# Minibinder design against a Flectobacillus transglutaminase-like domain-containing protein

Target sequence: MRTFPNLTEPKKTDFIELINYSGDDTFNLITQNLIPKSIEQTTALSNQFKLYSGVVLCQKIYEFCRAYINYRFDKEGTEQIRLPRRTWSDRQKGVDCEDFTIFISSILHNLKVNHTIKMVDFGQGWQHIYVVVSDIVLDPVQDKFNYEDTYEIAREYDYKFSQLGSLGRSLSITSSEKQFVQQVQLELERNEKHNKRSIENLLVNLESRTKRISKNSQN

Starting binder, 66 residues: MSERQAERLRGLLADAREALREAEAIGDEESRQQAREVKEALAEIRQVPDVPQDLRREIFELVYFQ

Here is the predicted structure of the unmutated complex.
């Protein structure tokens, strides 16, 4: 099991229950109070990503969340909001979109990566919240990387680090970054079409490569 | 992915975990190359859209954190 020093032993204050809060009040609480308090909790975890940038960084964080943290929609009128220690503790039971957003934003703060907190209304009130990095949607609730549903209204809050003259200031997206994003998206589309290949062939290939290692170790 | 295929994948992931651990213990270049080839095969399986989340998590761990 993966362990990260600052991400263990959640405190009582890492779990917040809200009663009769509006979506706007919840957004303000998350962006103005809870995200700043969360940054210290992900210092160690954020080091796993420090060598990545741009789209690849976003993809690695997305894949980490999808691999380790389950999604659970809470269906009653009580809002439950978790700081990263509690999200990590509850990862098997599942967490909601606010919890992912705080978790991801805390990592991006540690990495000094400019990002936006975006909350959207699909037509029935404020319903979803996620992170955007330089036009890349970073939302582990979605089963696609860099994907957002059509929404009616959005509300945003920006965190900016590059205006302090840091090296993390890159960049309007360069032509090569645009090409990389396009290549990743085309590769995903190509793989979907070619994944009419038998799943059996993929499993046979994994088995064959794995056995090659075991055969050598017996020699 | 069918339930039968998912159970077969679960067994193959257990085998891959042991093999990758063994390749790291040996540590020579041939073993490192073989480990990379296993991780490539795992990455291809990760692209299958309906892999159960517990197996998807194990694949990610083997590719990026093992």
């Amino acid at each position: 099991m993966r362990t990260f020093p600052n991400l263990t032993e959640p405190k009582k204050t890492d779990f917040i229950e809200l009663i009769n809060y509006s979506g706007d009040d919840t957004f303000n609480l998350i962006t103005q109070n809870l995200i700043p308090k969360s940054i210290e909790q992900t210092t160690a975890l954020s080091n796993q990503f420090k060598l990545y940038s741009g789209v690849v960084l976003c993809q690695k964080i997305y894949e980490f969340c999808r691999a380790y943290i389950n999604y659970r929609f809470d269906k009653e009128g009580t809002e439950q909001i978790r700081l990263p220690r509690r999200t990590w503790s509850d990862r098997q039971k599942g967490v909601d979109c606010e919890d992912f957003t705080i978790f991801i934003s805390s990592i991006l703060h540690n990495l000094k990566v400019n990002h936006t907190i975006k909350m959207v209304d699909f037509g029935q009130g404020w319903q979803h919240i996620y992170v955007v990095v330089s036009d890349i949607v970073l939302d582990p609730v979605q089963d696609k990387f860099n994907y957002e549903d059509t929404y009616e209204i959005a509300r945003e809050y920006d965190y900016k680090f590059s205006q302090l003259g840091s090296l993390g200031r890159s960049l309007s997206i360069t032509s090569s970054e645009k090409q990389f994003v396009q290549q990743v998206q085309l590769e995903l589309e190509r793989n979907e079409k070619h994944n009419k290949r038998s799943i059996e062939n993929l499993l046979v290939n994994l088995e064959s490569r794995t056995k090659r290692i075991s055969k050598n170790s017996q020699n | 992915m069918s339930e039968r295929q998912a159970e077969r994948l679960r067994g193959l992931l257990a085998d891959a975990r042991e093999a990758l651990r063994e390749a790291e213990a040996i540590g020579d270049e041939e073993s490192r190359q073989q480990a990379r080839e296993v991780k490539e095969a795992l990455a291809e399986i990760r692209q299958v859209p309906d892999v159960p989340q517990d197996l998807r998590r194990e694949i990610f761990e083997l590719v990026y954190f093992q």

All structures and outcomes here were computed, and no affinity was measured.

## 1. Glu40→Leu

The Glu40→Leu variant showed essentially unchanged predicted binding relative to the starting binder, which remained the baseline. In the binder's second helix, Glu40 had formed a salt bridge with target Arg209. Leucine instead lay against target Gln183, Val184 and Glu187, while binder Arg36 and Lys39 reached target Phe180. The new packing may have offset the lost charge pair.

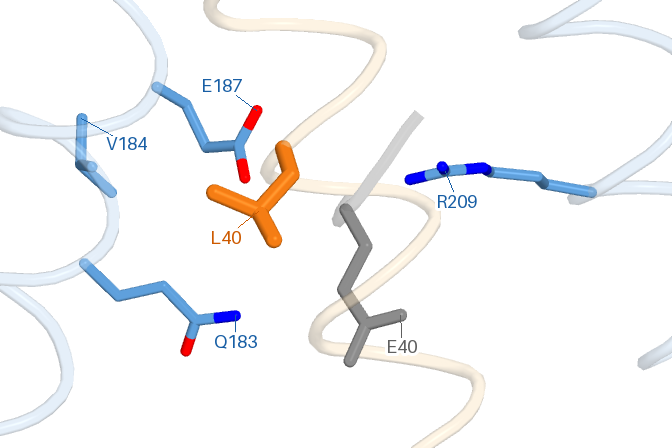
Glu40→Leu with target Gln183, Val184, Glu187 and Arg209, showing the old side chain in gray, the new one in orange and target residues in blue. Here and below, any dashes link polar atoms that lie close in one sampled model; some don't hold up in repeat predictions, and the text doesn't count them.

## 2. Gln5→Leu and Glu30→Val

This variant was predicted to bind about as strongly as the baseline and was not kept. Gln5, in the first helix, had touched target Ile199 and hydrogen-bonded to target Glu200; leucine, lacking a polar group, only rested against Glu200. In the second helix, valine gave up Glu30's faint contact with target Asn216. The binder shifted, losing its Arg8 salt bridge to target Glu200 but bringing its Glu44 against target Leu202.

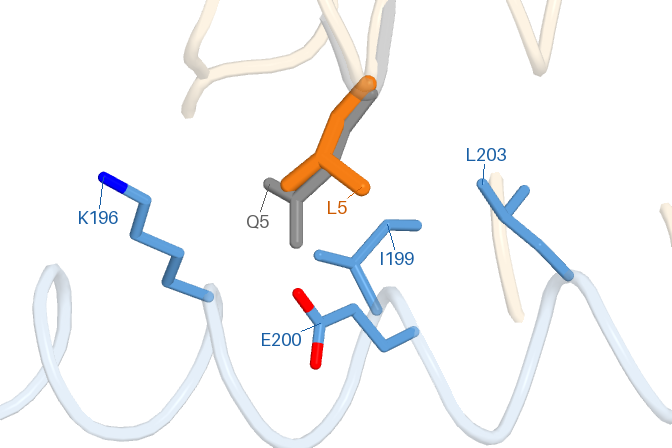
Gln5→Leu with target Lys196, Ile199, Glu200 and Leu203, the old binder superimposed on the new pose.

## 3. Arg56→His and Arg57→Gln

Judged against the baseline, this variant's predicted hold was neither firmer nor looser, and the baseline stayed. In the third helix, Arg56 had sat near the like-charged target Arg66, and Arg57 had lain on target Ala67 and Tyr68. The binder moved, and neither replacement kept a steady contact. Reduced repulsion may have balanced the lost packing.

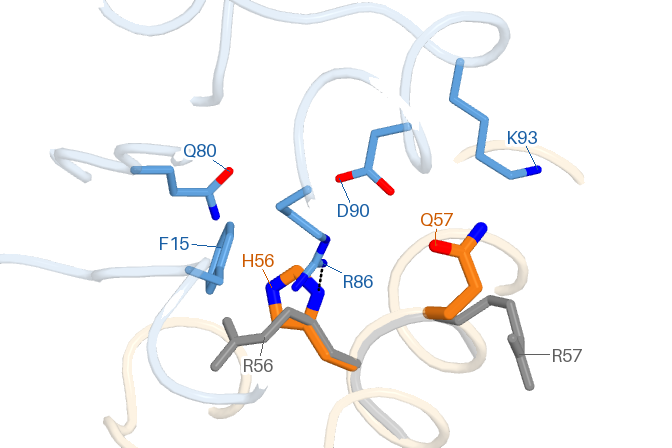
Arg57→Gln and Arg56→His with target Phe15, Gln80, Arg86, Asp90 and Lys93, the old binder overlaid on the new pose.

## 4. Arg46→Met

Arg46→Met gave a gain in predicted affinity and became the baseline. This second-helix position exchanged a salt bridge with target Glu63 for packing against the same residue. Binder Gln47 now hydrogen-bonded to that glutamate, and binder Gln53 and Arg56 settled against target Ala67 and Arg66, respectively. A flexible, uncharged side chain may have let its neighbors fit more closely, outweighing the salt bridge.

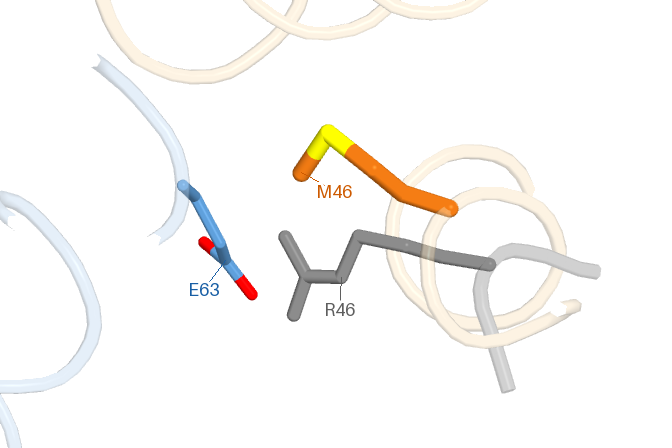
Arg46→Met beside target Glu63.

## 5. Glu22→Leu and Pro49→Tyr

This variant showed poorer predicted binding and was dropped. Glu22, in the first helix, had only grazed target Ser214 and Ser217, whereas leucine sat against Ser217. Pro49, in the loop after the second helix, had rested on target Asp143, but tyrosine found no lasting partner. Losing proline's contact and rigidity could explain the decline, although the two mutations were not separated.

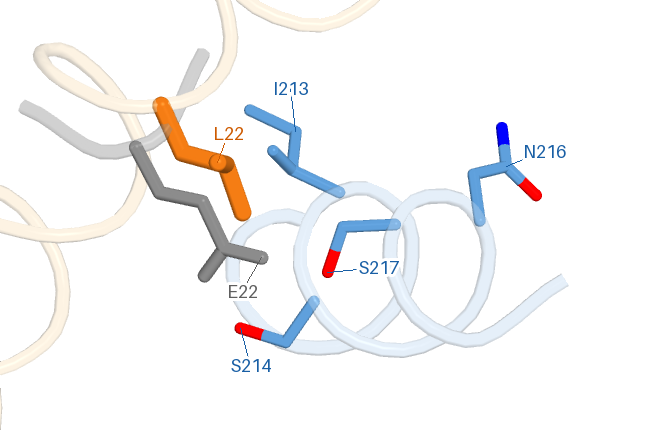
Glu22→Leu with target Ile213, Ser214, Asn216 and Ser217.

## 6. Glu37→Asp and Ala43→Gln

These second-helix mutations were predicted to bind the target more strongly than the baseline, and both were carried forward. Aspartate kept Glu37's backbone hydrogen bond with target Arg209, but the shorter side chain lost the packing there and the salt bridge to target Arg212. Gln43 just reached target Glu63, where alanine had made no steady contact. These contacts did not explain the improvement.

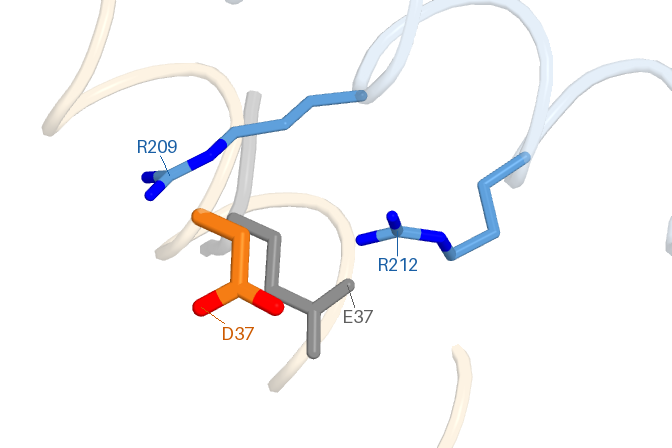
Glu37→Asp with target Arg209 and Arg212.

## 7. Gln34→Met and Glu44→Leu

This variant's predicted hold on the target was firmer, and it became the baseline. Both mutations lay in the second helix. Gln34 had touched target Ile213 and hydrogen-bonded to target Asn216; methionine spread across both and target Arg212. Position 44 switched from target His194 to target Leu202. More nonpolar contact along this target helix plausibly helped, though neither mutation could be credited alone.

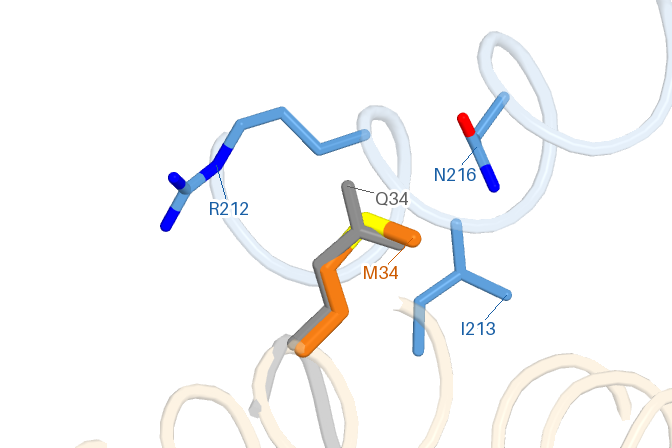
Gln34→Met with target Arg212, Ile213 and Asn216.

## 8. Glu22→Gln and Arg57→Ile

This pair brought a loss in predicted affinity and was set aside. Gln22 preserved the hydrogen bond that Glu22 made to target Ser217 in this baseline, and Ile57, like arginine, lay on target Tyr68. Nearby, however, binder Gln53 left target Ala67 and binder Arg56 left target Arg66. The β-branched isoleucine may have seated the third helix less well.

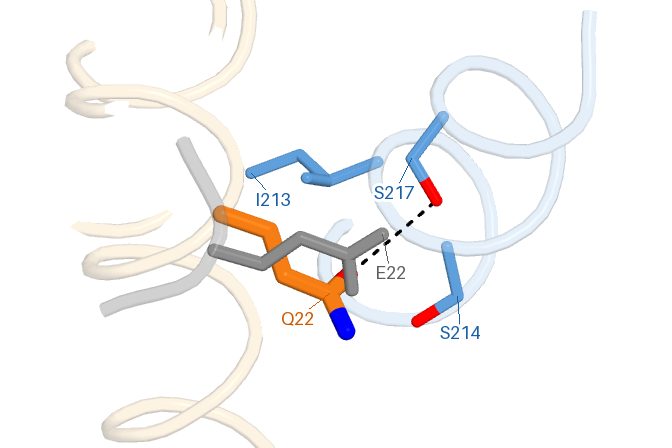
Glu22→Gln with target Ile213, Ser214 and Ser217.

## 9. Glu40→Leu, Arg56→Ile and Arg57→Tyr

The variant showed much poorer predicted binding and was discarded. Leu40 again traded the salt bridge with target Arg209 for target Gln183 and Val184. Ile56 left target Arg66 and Ala67 and only brushed target Lys60, while Tyr57 extended from target Tyr68 to target Arg2 and Phe64. The binder shifted, and its Met46, Pro49 and Gln53 lost contacts. Since Leu40 alone had been neutral on the starting binder, the third-helix mutations were the likelier cause.

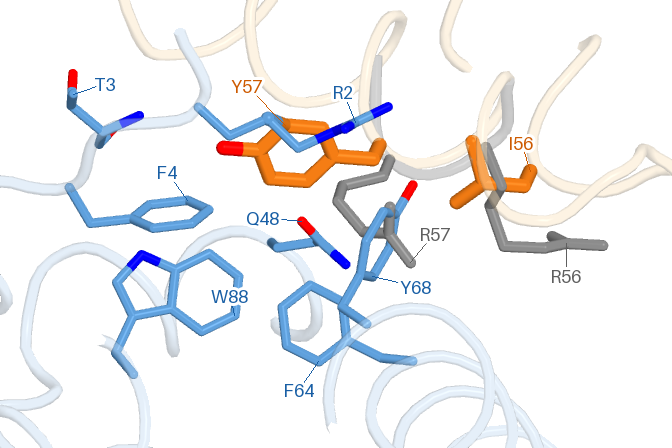
Arg57→Tyr and Arg56→Ile with target Arg2, Thr3, Phe4, Gln48, Phe64, Tyr68 and Trp88, the old binder superimposed on the new pose.

## 10. Asp37→Glu, Leu44→Gln and Phe65→Asn

This variant was predicted to bind far more strongly than the baseline and replaced it. Asp37 had by now regained the salt bridge to target Arg212; glutamate kept it and added packing on target Arg209. Gln44 traded leucine's contact with target Leu202 for light touches on target Arg197, Leu202 and Asn205. In the C-terminal tail, Asn65 dropped phenylalanine's marginal contacts with target Gln48 and Tyr68.

Elsewhere, binder Gln43 hydrogen-bonded to target Glu63, binder Arg57 reached target Ala67, and binder Tyr64 met target Tyr52. The gain may have reflected a better overall fit, and it suggested that neither Asp37 nor Leu44 was essential.

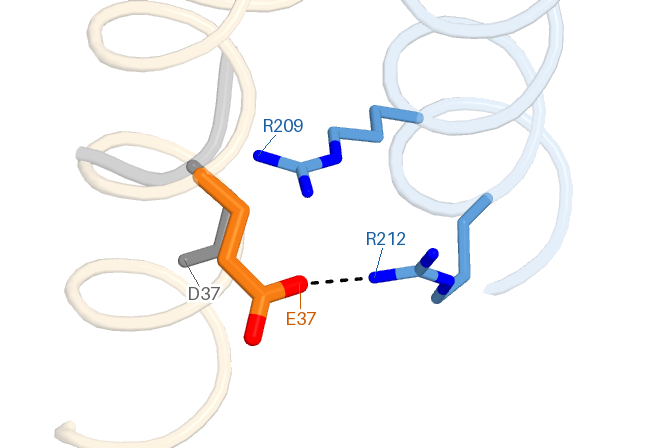
Asp37→Glu with target Arg209 and Arg212.

## 11. Arg57→Gln and Phe60→Tyr

The predicted hold of this variant was far looser, and it was not retained. Phe60, in the third helix, had nestled among target Lys60, Glu63, Phe64, Ala67 and Tyr68. Tyrosine lay instead on target Gln92 and Lys93, and Gln57 left target Ala67 and Tyr68, scarcely reaching target Arg72. Binder Gln53 lost its hydrogen bonds to the target backbone. The site may have had no room for a hydroxyl, but Gln57 could also have been responsible.

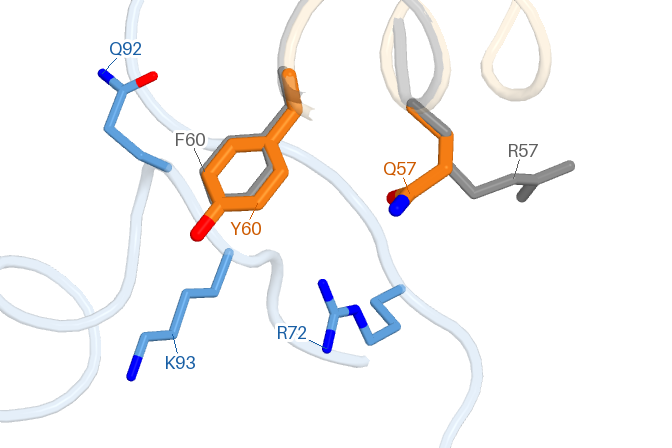
Phe60→Tyr and Arg57→Gln with target Arg72, Gln92 and Lys93, the old binder overlaid on the new pose.

## 12. Gln5→Arg, Arg8→Ile and Gln53→Val

These mutations caused a large loss in predicted affinity and were dropped. The variant could not be placed reliably, so its contacts were unknown. In the first helix, Gln5 had hydrogen-bonded to target Glu200, and Arg8 had formed salt bridges with target Glu200 and Glu207. In the third, Gln53 had hydrogen-bonded to target Asn70 and the backbone of target Arg66 and Ala67. Isoleucine and valine side chains cannot make such bonds, so two separate anchors were probably weakened at once.

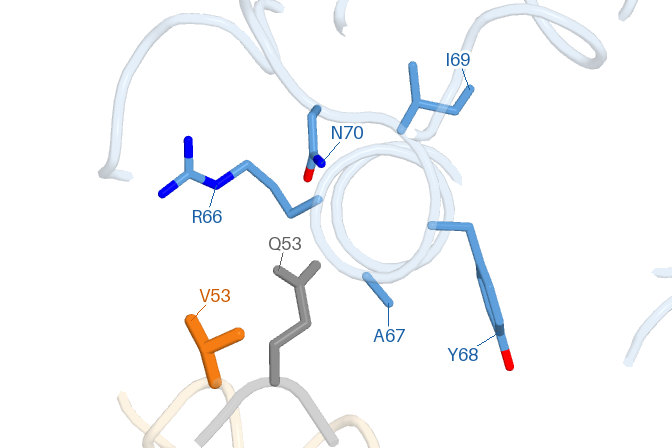
Gln53→Val with target Arg66, Ala67, Tyr68, Ile69 and Asn70.

## 13. Gln43→Phe and Gln66→Glu

This variant showed better predicted binding and became the baseline. Phe43 gave up a hydrogen bond to target Glu63 and lay against target Gln59 and Leu188. At the binder's C-terminus, Glu66 replaced a hydrogen bond to target Arg2 with salt bridges to target Arg2 and Lys60. Added hydrophobic contact, complementary charge or both could have accounted for the gain.

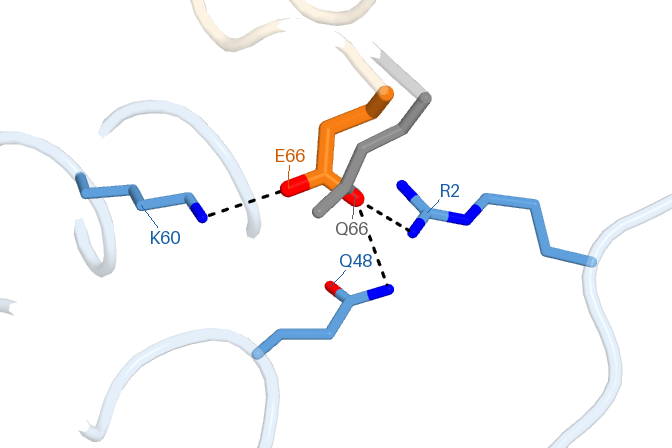
Gln66→Glu with target Arg2, Gln48 and Lys60.

## 14. Ala41→Pro and Arg56→Lys

This variant was predicted to bind far less strongly, leaving the baseline in place. Ala41 had rested on target Leu206, and proline also touched target Asn205 and Arg209. Proline lacks a backbone amide hydrogen, however, and may have distorted the second helix; binder Glu37 and Pro49 both lost packing. Lys56 stayed near the like-charged target Arg66 without arginine's packing on that residue and target Ala67.

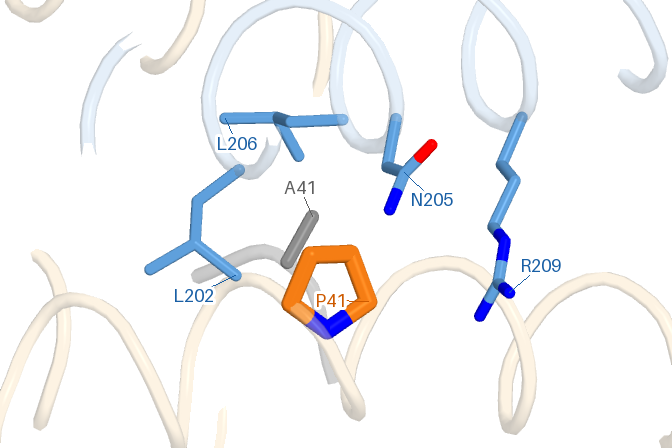
Ala41→Pro with target Leu202, Asn205, Leu206 and Arg209.

## 15. Ile26→Ser

With Ile26→Ser, the predicted hold was about as firm as before, and the baseline kept isoleucine. This first-helix residue had touched target Ser217, which the smaller serine no longer contacted steadily. That peripheral contact apparently contributed little.

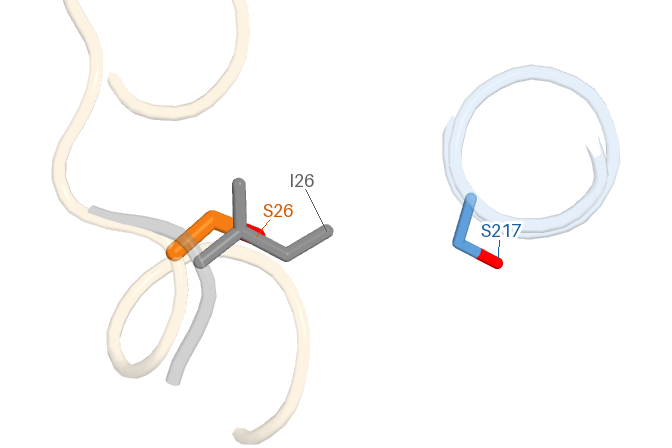
Ile26→Ser beside target Ser217.

## 16. Pro52→Ser and Arg57→Gln

This pair produced a large loss in predicted affinity and was not kept. Neither proline nor serine at loop position 52 made steady target contact. Gln57 still lay on target Ala67 and Tyr68 but lacked arginine's hydrogen bond to the Ala67 backbone. Binder Pro49 lost target Asp143, and the salt bridge to target Arg2 passed from binder Glu66 to binder Glu61. A more flexible loop or the missing hydrogen bond may have been responsible, although Gln57 had been tolerated in variant 3.

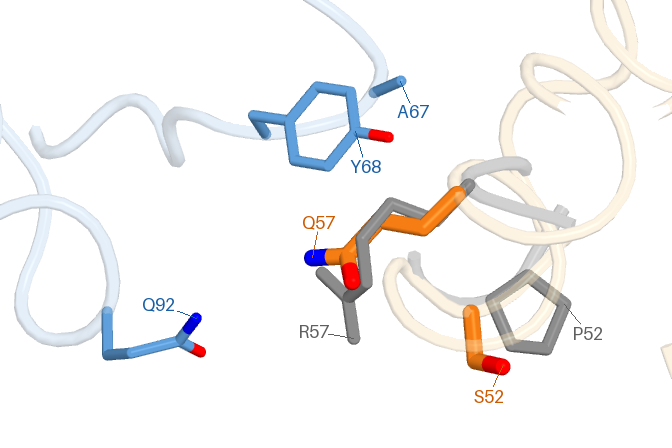
Arg57→Gln and Pro52→Ser with target Ala67, Tyr68 and Gln92.

## The final design

Variant 13 was the best overall, predicted to bind far better than the start and with a confidently modelled interface. It carried Gln34→Met, Ala43→Phe, Glu44→Gln, Arg46→Met, Phe65→Asn and Gln66→Glu.

Final sequence: MSERQAERLRGLLADAREALREAEAIGDEESRQMAREVKEALFQIMQVPDVPQDLRREIFELVYNE

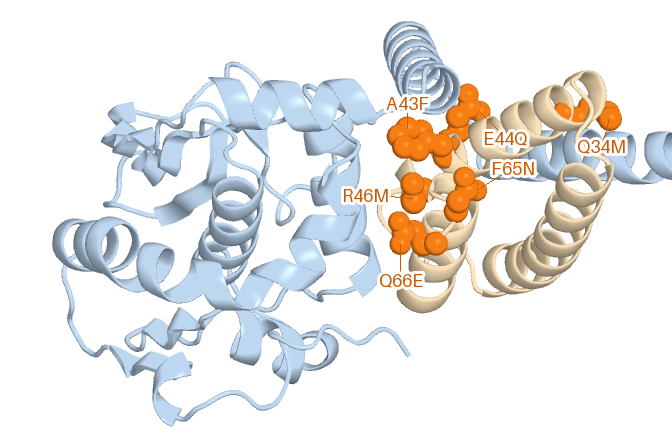
The final complex, with the target in pale blue, the binder in pale orange and side chains differing from the start as orange spheres.

## What the target wants from a binder

The predictions favored a nonpolar face against the target helix bearing Ile199, Leu202, Leu203, Leu206 and Ile213. Binder Leu9, Leu12, Ala19, Ala23, Val38, Ala41, Leu42, Ile45 and Val48 supplied it, extended by Met34, though most were never varied. Complementary charges bordered this face: binder Arg8 paired with target Glu200 and Glu207, and binder Glu37 with target Arg212.

On the second surface, the models favored phenylalanine at binder position 60, beside target Phe64, Ala67 and Tyr68, and hydrogen-bonding side chains at binder 53 and 57 to reach the target backbone. Methionine at binder 46 was the only improvement shown in isolation. An aromatic ring at binder 43, against target Leu188, and an acid at binder 66, near target Arg2 and Lys60, were favored as a pair.

Binder positions 26 and 40 each tolerated a single substitution. The predictions argued against proline within the second helix, replacing the binder's loop prolines 49 and 52, and stripping the polar groups from binder 8 and 53, although all of these came in combined mutations. Binder Arg57 also looked safest left alone: one variant replacing it matched its baseline, and the others were predicted to bind worse.